# Designing a minibinder against a DUF5615 domain-containing protein

The binder covers a patch formed by two helical stretches and their adjoining loops on a DUF5615 domain-containing protein from Bacteroidota. This surface mixes nonpolar side chains, charged groups and exposed backbone.

Target sequence: MKILLDENLPVKLKFNLTEFDTYTVRDMSWNSYKNGALLKAAVENEFICFITSDKNIQFQHKLSELNLSFIILNIKLLKWEYIEPLVEKLKETIKTAEIGKIYSIHN

Starting binder, 70 residues: SMSKKERQKEELKEAFRIIAREGKKEGEKRQIVLLDFFVFIENNPQYDLSNEEKEDVMSEVLKEFFGDNQ

This is the structural model for those sequences.
């Protein structure tokens, strides 16, 4: 499963998702892309899941028409201490995520 | 007479038609054309339209060039 992590997520999350083919936006050199360009690059490069803390994507209803699943980490701060408790739920969600669906993860 | 929003919708629709026409000519899939619409909107913040209004225009143009979605 080829997974894209949004730019602002801590790199430590990548190293806790090693059972998947996990890449960051920085790994791909896409760190200056706006959301539309980023999602286009993700689809074109065979990514199947995009993980972000940007809650605004849930209001983009056209995302259901893309060959991507979307997982929103609903966290207070972009720090590892807030993400670490969610890692096991995140792994389970990745495994069961459906293309074109948006999932929100919180504690 | 057309309101400002109606004029902006028509302008956006014409821009999306150009994008969709070129995309279809190049054999792009519907989802890539949709993503090109997103890229265009991000690069053109002058449009004072809600997300719903933008999505309505996207749906209309996609239907025109690719038929009903699903």
């Amino acid at each position: 499963m080829k997974i894209l992590l949004d730019e602002n997520l801590p790199v430590k999350l990548k190293f806790n998702l090693t059972e998947f083919d996990t890449y960051t936006v920085r790994d791909m050199s896409w760190n200056s892309y706006k959301n539309g360009a980023l999602l286009k690059a993700a689809v074109e490069n065979e990514f199947i899941c995009f993980i972000t803390s940007d809650k605004n994507i849930q209001f983009q209803h056209k995302l259901s028409e893309l060959n991507l699943s979307f997982i929103i980490l609903n966290i207070k701060l972009l720090k590892w201490e807030y993400i670490e408790p969610l890692v096991e739920k995140l792994k389970e969600t990745i495994k069961t995520a459906e293309i074109g669906k948006i999932y929100s993860i919180h504690n | 007479s057309m309101s400002k929003k109606e004029r902006q919708k028509e302008e956006l629709k014409e821009a999306f038609r150009i994008i969709a026409r070129e995309g279809k000519k190049e054999g792009e899939k519907r989802q890539i054309v949709l993503l090109d619409f997103f890229v265009f909107i991000e690069n053109n913040p002058q449009y004072d339209l809600s997300n719903e209004e933008k999505e309505d225009v996207m749906s209309e143009v996609l239907k025109e060039f690719f038929g009903d979605n699903q």

One stretch of the target runs from Lys34 to Glu44, the other from Gln58 to Asn67. The binder's second helix touches both, while its third helix meets target His61 and Lys62. All structures and outcomes here are computed predictions, and none has been checked by experiment. Each candidate is made from the best design so far and compared with it.

## Candidate 1: Asp36 to Pro

Changing binder Asp36 to Pro puts the candidate far behind the starting design in the prediction. Asp36, in the second helix, forms a salt bridge with target Lys40, whereas the variant cannot be placed reliably on the target. Proline removes the charge and lacks the backbone NH that a helix needs, so both effects may contribute.

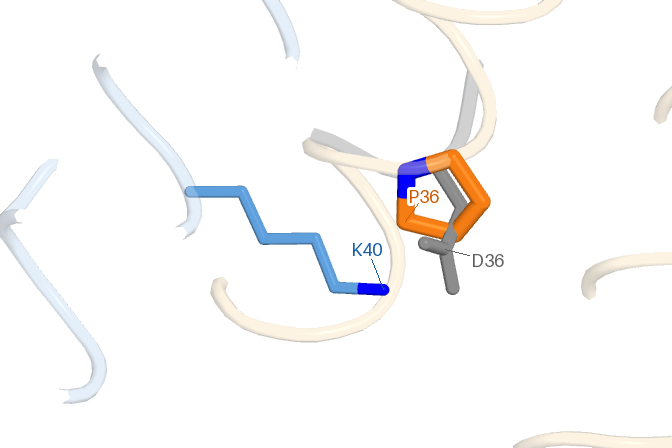
Binder Asp36 to Pro is laid onto the earlier pose, with the old side chain gray, the new one orange and target Lys40 blue. These views use one predicted model apiece and draw its polar contacts as dashes; the discussion ignores those that don't recur across predictions.

## Candidate 2: Leu35 to Arg and Glu55 to Asp

With Leu35 to Arg and Glu55 to Asp, the binder comes out far behind. Leu35 rests against target Leu39, Lys40, Val43 and Leu66, while Glu55, in the third helix, hydrogen-bonds to the backbone of target His61 and Lys62. No dependable binding arrangement emerges. Burying a charge and shortening a hydrogen-bonding side chain could each hurt, but this pair cannot separate them.

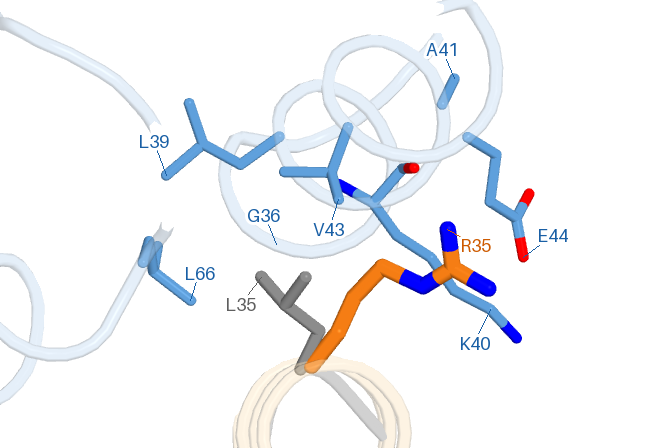
Binder Leu35 to Arg is overlaid on the earlier pose among target Leu39, Lys40, Val43 and Leu66.

## Candidate 3: Phe38 to Glu and Glu42 to Leu

The prediction places Phe38 to Glu with Glu42 to Leu far behind. In the binder's second helix, Phe38 lies against target Lys62, and Glu42 hydrogen-bonds to the backbone of target Asn35 and Gly36. The variant's position is uncertain. It gives up both an aromatic surface and a backbone-binding carboxylate, and either loss could matter.

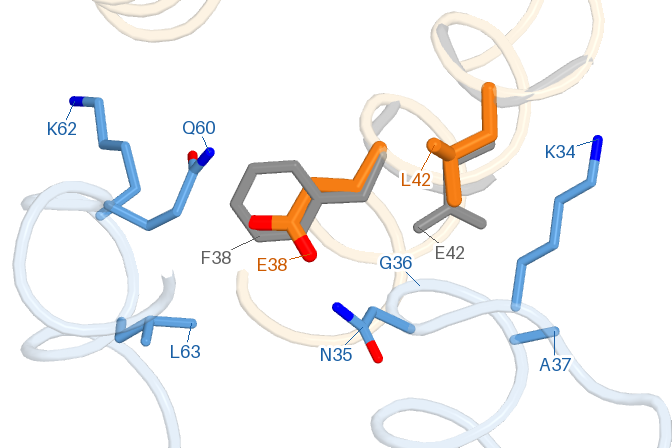
Binder Phe38 to Glu and Glu42 to Leu are laid onto the earlier pose near target Asn35, Gly36 and Lys62.

## Candidate 4: Leu34 to Phe

Binder Leu34 to Phe comes out behind in the prediction. The leucine, in the second helix, touches target Lys62, and the larger ring also reaches Glu65 and Leu66. However, target Lys62 loses its contacts with binder Phe38 and Met58 and its backbone hydrogen bond with binder Glu55. The added bulk seems to cost its neighbours more than it gains.

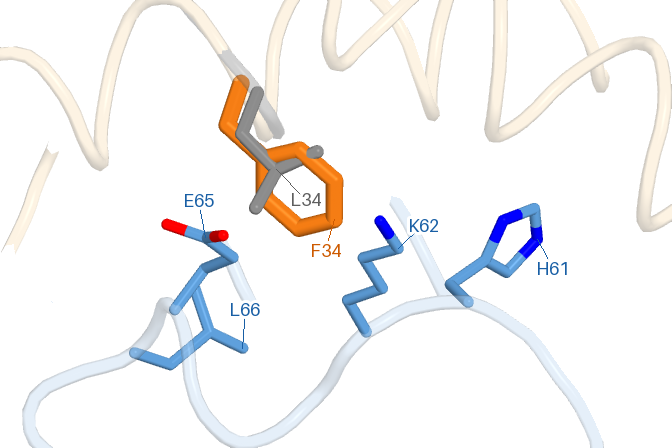
Binder Leu34 to Phe is shown with target His61, Lys62, Glu65 and Leu66.

## Candidate 5: Glu42 to Asp

Shortening binder Glu42 to Asp brings the candidate out ahead in the prediction. Asp42 keeps the hydrogen bond to the backbone of target Gly36, gives up contact with Asn35 and adds a backbone hydrogen bond with Lys34. Elsewhere, binder Glu55 gains a hydrogen bond to target His61. A carboxylate suits the exposed NH groups at the start of a helix, and the shorter one may fit this target helix more neatly. Asp42 is carried forward.

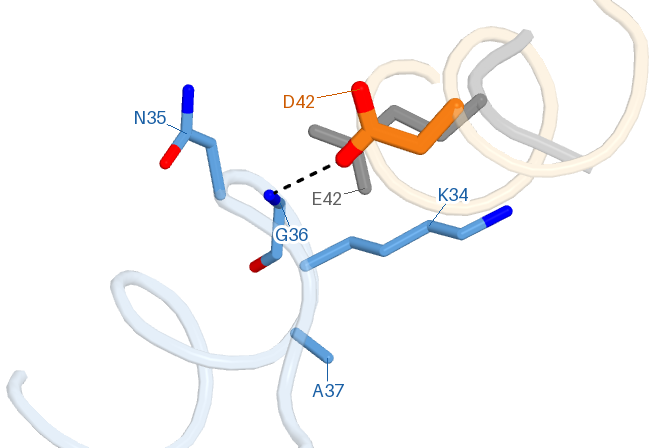
Binder Glu42 to Asp appears beside target Lys34, Asn35, Gly36 and Ala37.

## Candidate 6: Gln31 to Ile and Asn69 to Leu

Together, Gln31 to Ile and Asn69 to Leu leave the binder behind the best design so far. Gln31, in the second helix, hydrogen-bonds to the backbone of target Asn67. Isoleucine touches target Leu66 and Asn67 but cannot make that bond. Binder position 69, in a loop, has no lasting target contact in either form, so the lost bond is the likelier cause, though it is not isolated.

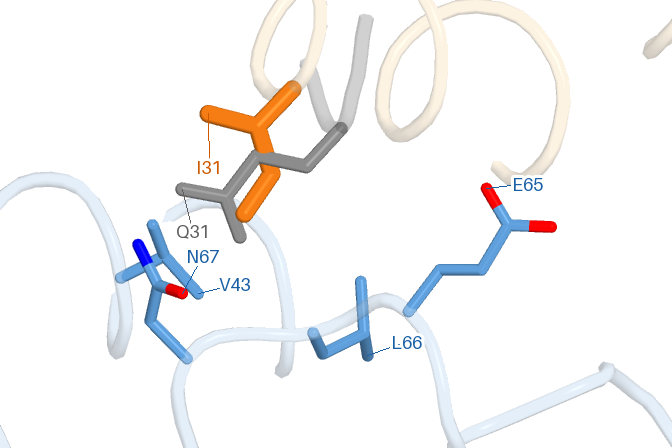
Binder Gln31 to Ile is drawn with target Val43, Glu65, Leu66 and Asn67.

## Candidate 7: Leu35 to Arg

On its own, binder Leu35 to Arg comes out far behind. The leucine's fit among target Leu39, Lys40, Val43 and Leu66 gives way to an unreliable placement of the binder. This substitution is therefore harmful even without its partner from candidate 2, plausibly because it brings a positive charge into a nonpolar patch beside a lysine.

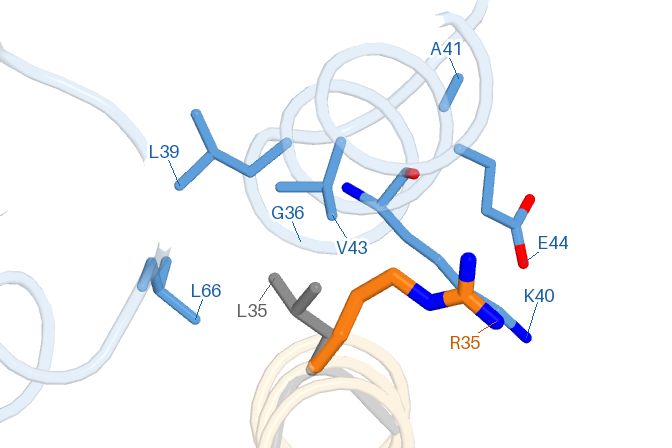
Binder Leu35 to Arg is superimposed on the earlier pose beside target Leu39, Lys40, Val43 and Leu66.

## Candidate 8: Glu55 to Gln

Binder Glu55 to Gln falls far behind in the prediction. The glutamate hydrogen-bonds to target His61 and to the backbone of His61 and Lys62, while glutamine bonds to the backbone of target Phe59 instead. The two side chains are similar in size, which suggests that this site depends on the carboxylate's charge and its ability to accept hydrogen bonds.

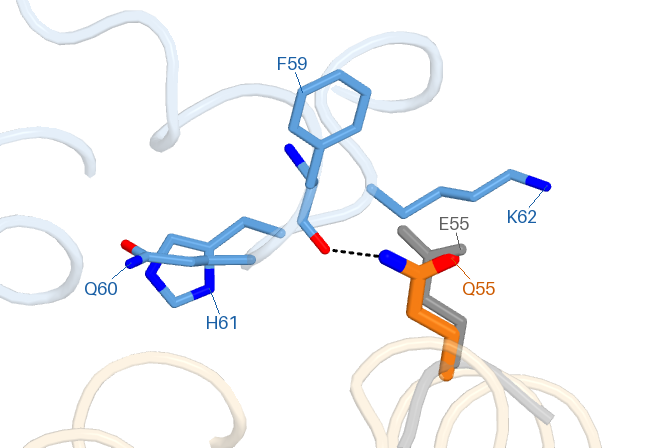
Binder Glu55 to Gln is shown with target Phe59, Gln60, His61 and Lys62.

## Candidate 9: Val39 to Ala

Trimming binder Val39 to Ala sets the candidate far behind. From the second helix, valine covers target Gly36 and Ala37, but alanine reaches only Gly36. A new hydrogen bond from binder Asn43 to target Lys34 does not compensate. Because these target residues are so small, the binder probably has to supply the bulk that fills the space.

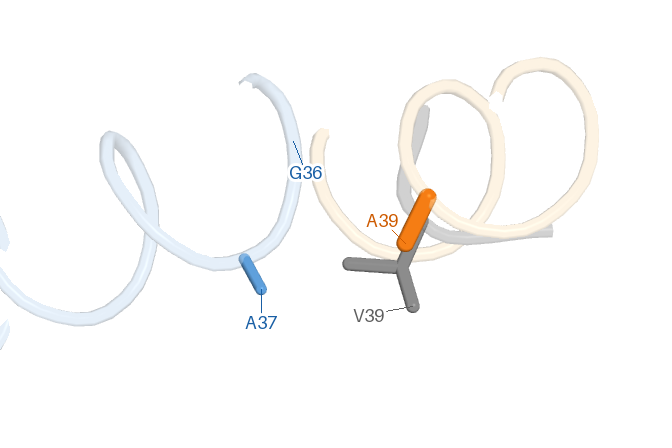
Binder Val39 to Ala appears opposite target Gly36 and Ala37.

## Candidate 10: Leu34 to Arg

The prediction puts binder Leu34 to Arg far behind. In the best design so far, the leucine lies against target Lys62 and Glu65, and with arginine no trustworthy complex emerges. Although arginine could in principle pair with the glutamate, repulsion from the lysine and poorer nonpolar packing may dominate.

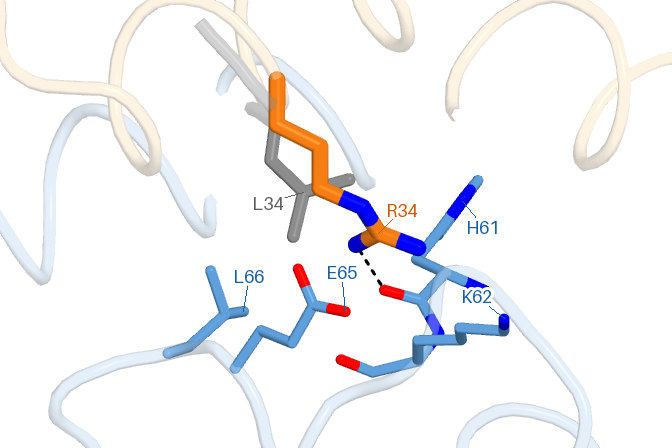
Binder Leu34 to Arg is drawn near target His61, Lys62, Glu65 and Leu66.

## Candidate 11: Leu34 to Ser and Asn51 to Lys

A binder carrying Leu34 to Ser and Asn51 to Lys comes out far behind. Its placement is too uncertain to assign new contacts. Serine offers little of the surface that Leu34 sets against target Lys62 and Glu65, while Asn51, in the third helix, only grazes target Phe59 and Gln60. A preference for leucine would fit all the position 34 variants, but the new lysine may also contribute.

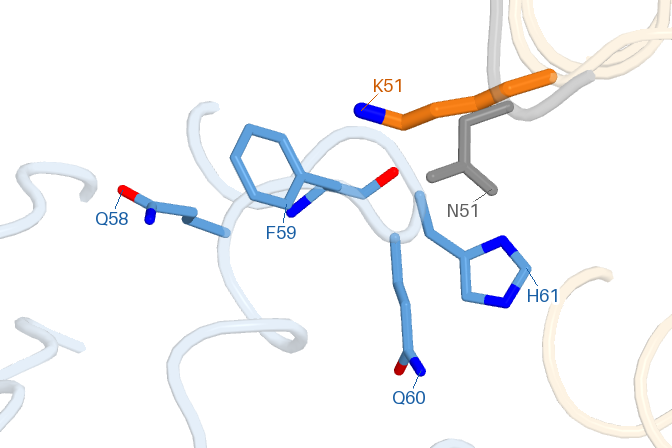
Binder Asn51 to Lys is shown beside target Gln58, Phe59, Gln60 and His61.

## Candidate 12: Arg30 to His and Ile32 to Tyr

Pairing Arg30 to His with Ile32 to Tyr, both in the binder's second helix, leaves the candidate behind in the prediction. The salt bridge from Arg30 to target Glu65 becomes a hydrogen bond. Tyrosine settles against target Val43, which Ile32 only skims, but binder Val39 loses target Ala37 and binder Glu55 loses a hydrogen bond to target His61. Either weaker charge pairing or a shift caused by the ring could be responsible.

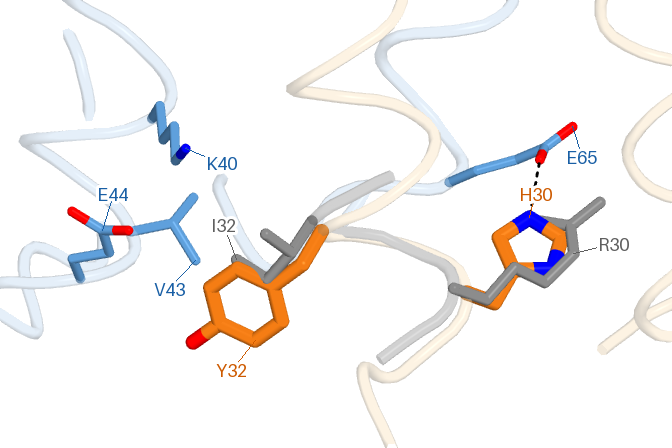
Binder Arg30 to His and Ile32 to Tyr appear with target Lys40, Val43, Glu44 and Glu65.

## Candidate 13: Leu35 to Met

Binder Leu35 to Met comes out far behind in the prediction. Leucine nestles among target Leu39, Lys40, Val43 and Leu66, whereas the methionine variant finds no convincing position. Since both arginine and the nonpolar methionine fare badly, this patch appears to select for leucine's branched shape as well as its hydrophobicity.

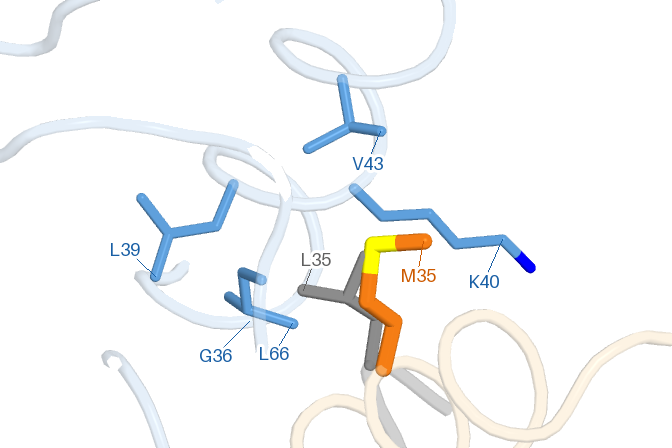
Binder Leu35 to Met is drawn among target Gly36, Leu39, Lys40, Val43 and Leu66.

## Candidate 14: Arg30 to Glu and Gln31 to Asn

With Arg30 to Glu and Gln31 to Asn, the binder lands far behind. The original residues form a salt bridge with target Glu65 and a hydrogen bond to the backbone of target Asn67, while the variant's contacts cannot be assigned reliably. Glutamate may repel Glu65, and asparagine may be too short to reach Asn67, but their shares are unknown.

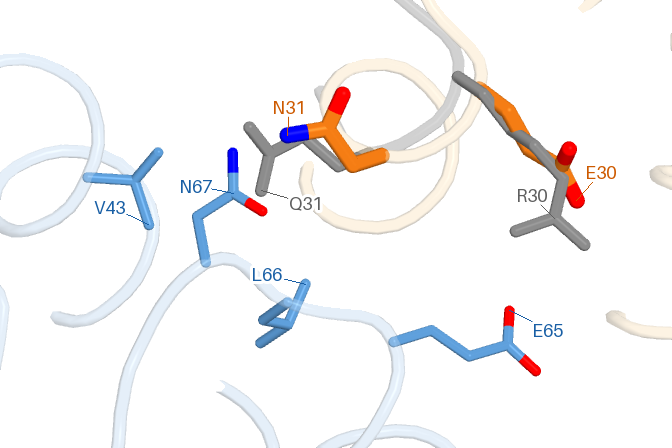
Binder Arg30 to Glu and Gln31 to Asn are shown with target Val43, Glu65, Leu66 and Asn67.

## Candidate 15: Ile32 to Lys

Changing binder Ile32 to Lys puts the candidate far behind in the prediction. Isoleucine makes only glancing contact with target Lys40, Val43 and Glu44, and lysine brings its positive charge close to Lys40. Binder Val39 also loses target Ala37, and binder Glu55 loses a hydrogen bond to target His61. Repulsion at the rim may thus disturb the wider interface.

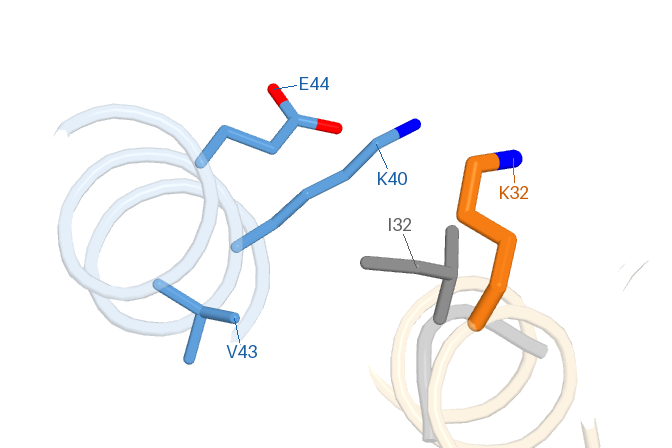
Binder Ile32 to Lys appears near target Lys40, Val43 and Glu44.

## Candidate 16: Leu62 to Phe

Binder Leu62 to Phe comes out far behind. This third-helix leucine scarcely reaches target Glu65, while the ring rests against it. Meanwhile, binder Glu55 loses its hydrogen bonds to the backbone of target His61 and Lys62. The bulkier side chain may push the helix out of position for those bonds.

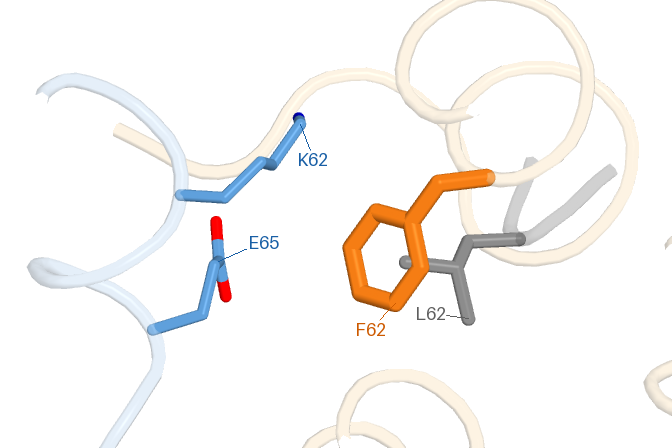
Binder Leu62 to Phe is drawn with target Lys62 and Glu65.

## Candidate 17: Ile32 to Thr and Leu62 to Ile

The prediction leaves a binder with Ile32 to Thr and Leu62 to Ile far behind. Both original residues are peripheral, with Ile32 near target Lys40, Val43 and Glu44 and Leu62 near target Glu65, yet the variant has no well-defined placement. The contacts do not explain so large an effect. One possibility is that threonine and isoleucine favor helices less than the residues they replace.

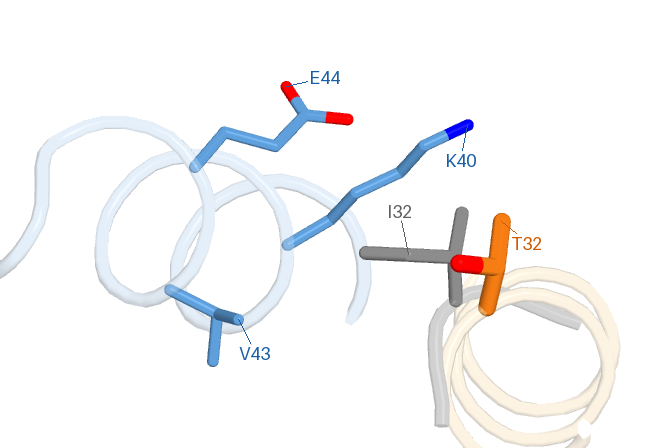
Binder Ile32 to Thr is shown beside target Lys40, Val43 and Glu44.

## Candidate 18: Val39 to Ile

Binder Val39 to Ile comes out ahead in the prediction. Isoleucine keeps valine's contacts with target Gly36 and Ala37 and extends to Lys40. Together with the alanine result, this suggests that fuller nonpolar coverage suits this shallow part of the target. Ile39 is carried forward alongside Asp42.

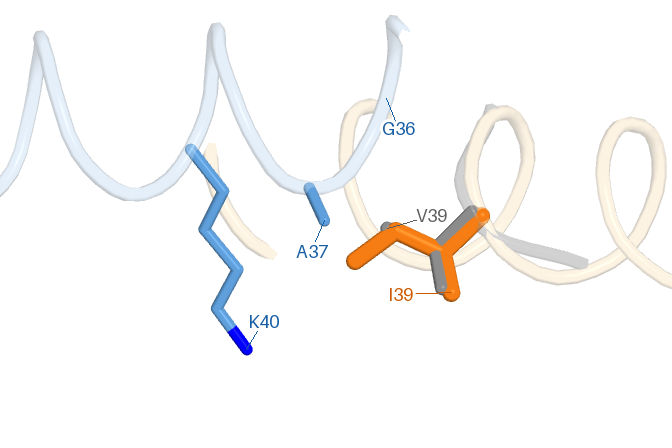
Binder Val39 to Ile appears with target Gly36, Ala37 and Lys40.

## Candidate 19: Asn43 to Asp and Lys54 to Phe

Combining Asn43 to Asp with Lys54 to Phe moves the binder ahead in the prediction. Position 43, in the second helix, only brushes target Lys34 in either form, though aspartate offers a complementary charge. In the third helix, Lys54 has no persistent target contact, whereas Phe54 meets target Phe59. Binder Phe38 also gains target Gly36, Leu39 and Phe59 while losing Leu63, and binder Glu55 loses its bond to the backbone of target Lys62. An aromatic cluster may explain the gain, but neither substitution is tried alone. Both are kept.

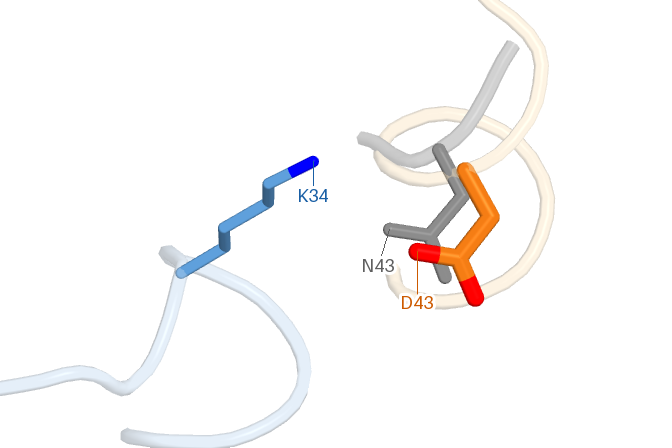
Binder Asn43 to Asp is drawn beside target Lys34.

## The final design

Candidate 19 is the best design overall, carrying Val39 to Ile, Glu42 to Asp, Asn43 to Asp and Lys54 to Phe. It comes out far ahead of the starting design in the prediction, with a confidently modelled interface.

Final sequence: SMSKKERQKEELKEAFRIIAREGKKEGEKRQIVLLDFFIFIDDNPQYDLSNEEFEDVMSEVLKEFFGDNQ

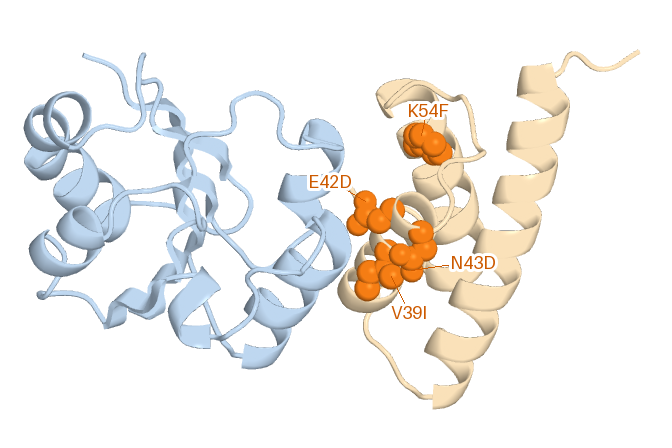
The final complex shows the target in pale blue and the binder in pale orange, with side chains that differ from the start as orange spheres.

## What this target wants from a binder

The predictions favor a closely fitted nonpolar face on the binder's second helix. Leucine at position 35 suits the patch around target Leu39, Val43 and Leu66, and leucine at 34 suits the side chains of target Lys62 and Glu65. Over target Gly36 and Ala37, isoleucine at 39 is preferred to valine, and valine to alanine. Binder Phe38 and Phe54 gather around target Phe59, although the evidence for each comes from paired substitutions.

Around this face, the predictions favor carboxylates that meet the target's backbone: a short aspartate at binder position 42, by target Gly36, and a glutamate at 55, by target His61. The best design also retains salt bridges from binder Arg30 to target Glu65 and from binder Asp36 to target Lys40, plus the hydrogen bond from binder Gln31 to the backbone of target Asn67.

In the binder, the predictions disfavor proline at 36, positive charge at 32, 34 or 35, and aromatic bulk at 34 or 62. Even conservative changes, such as methionine at 35 or glutamine at 55, can be costly. A larger side chain appears most useful where it adds contact without displacing its neighbours.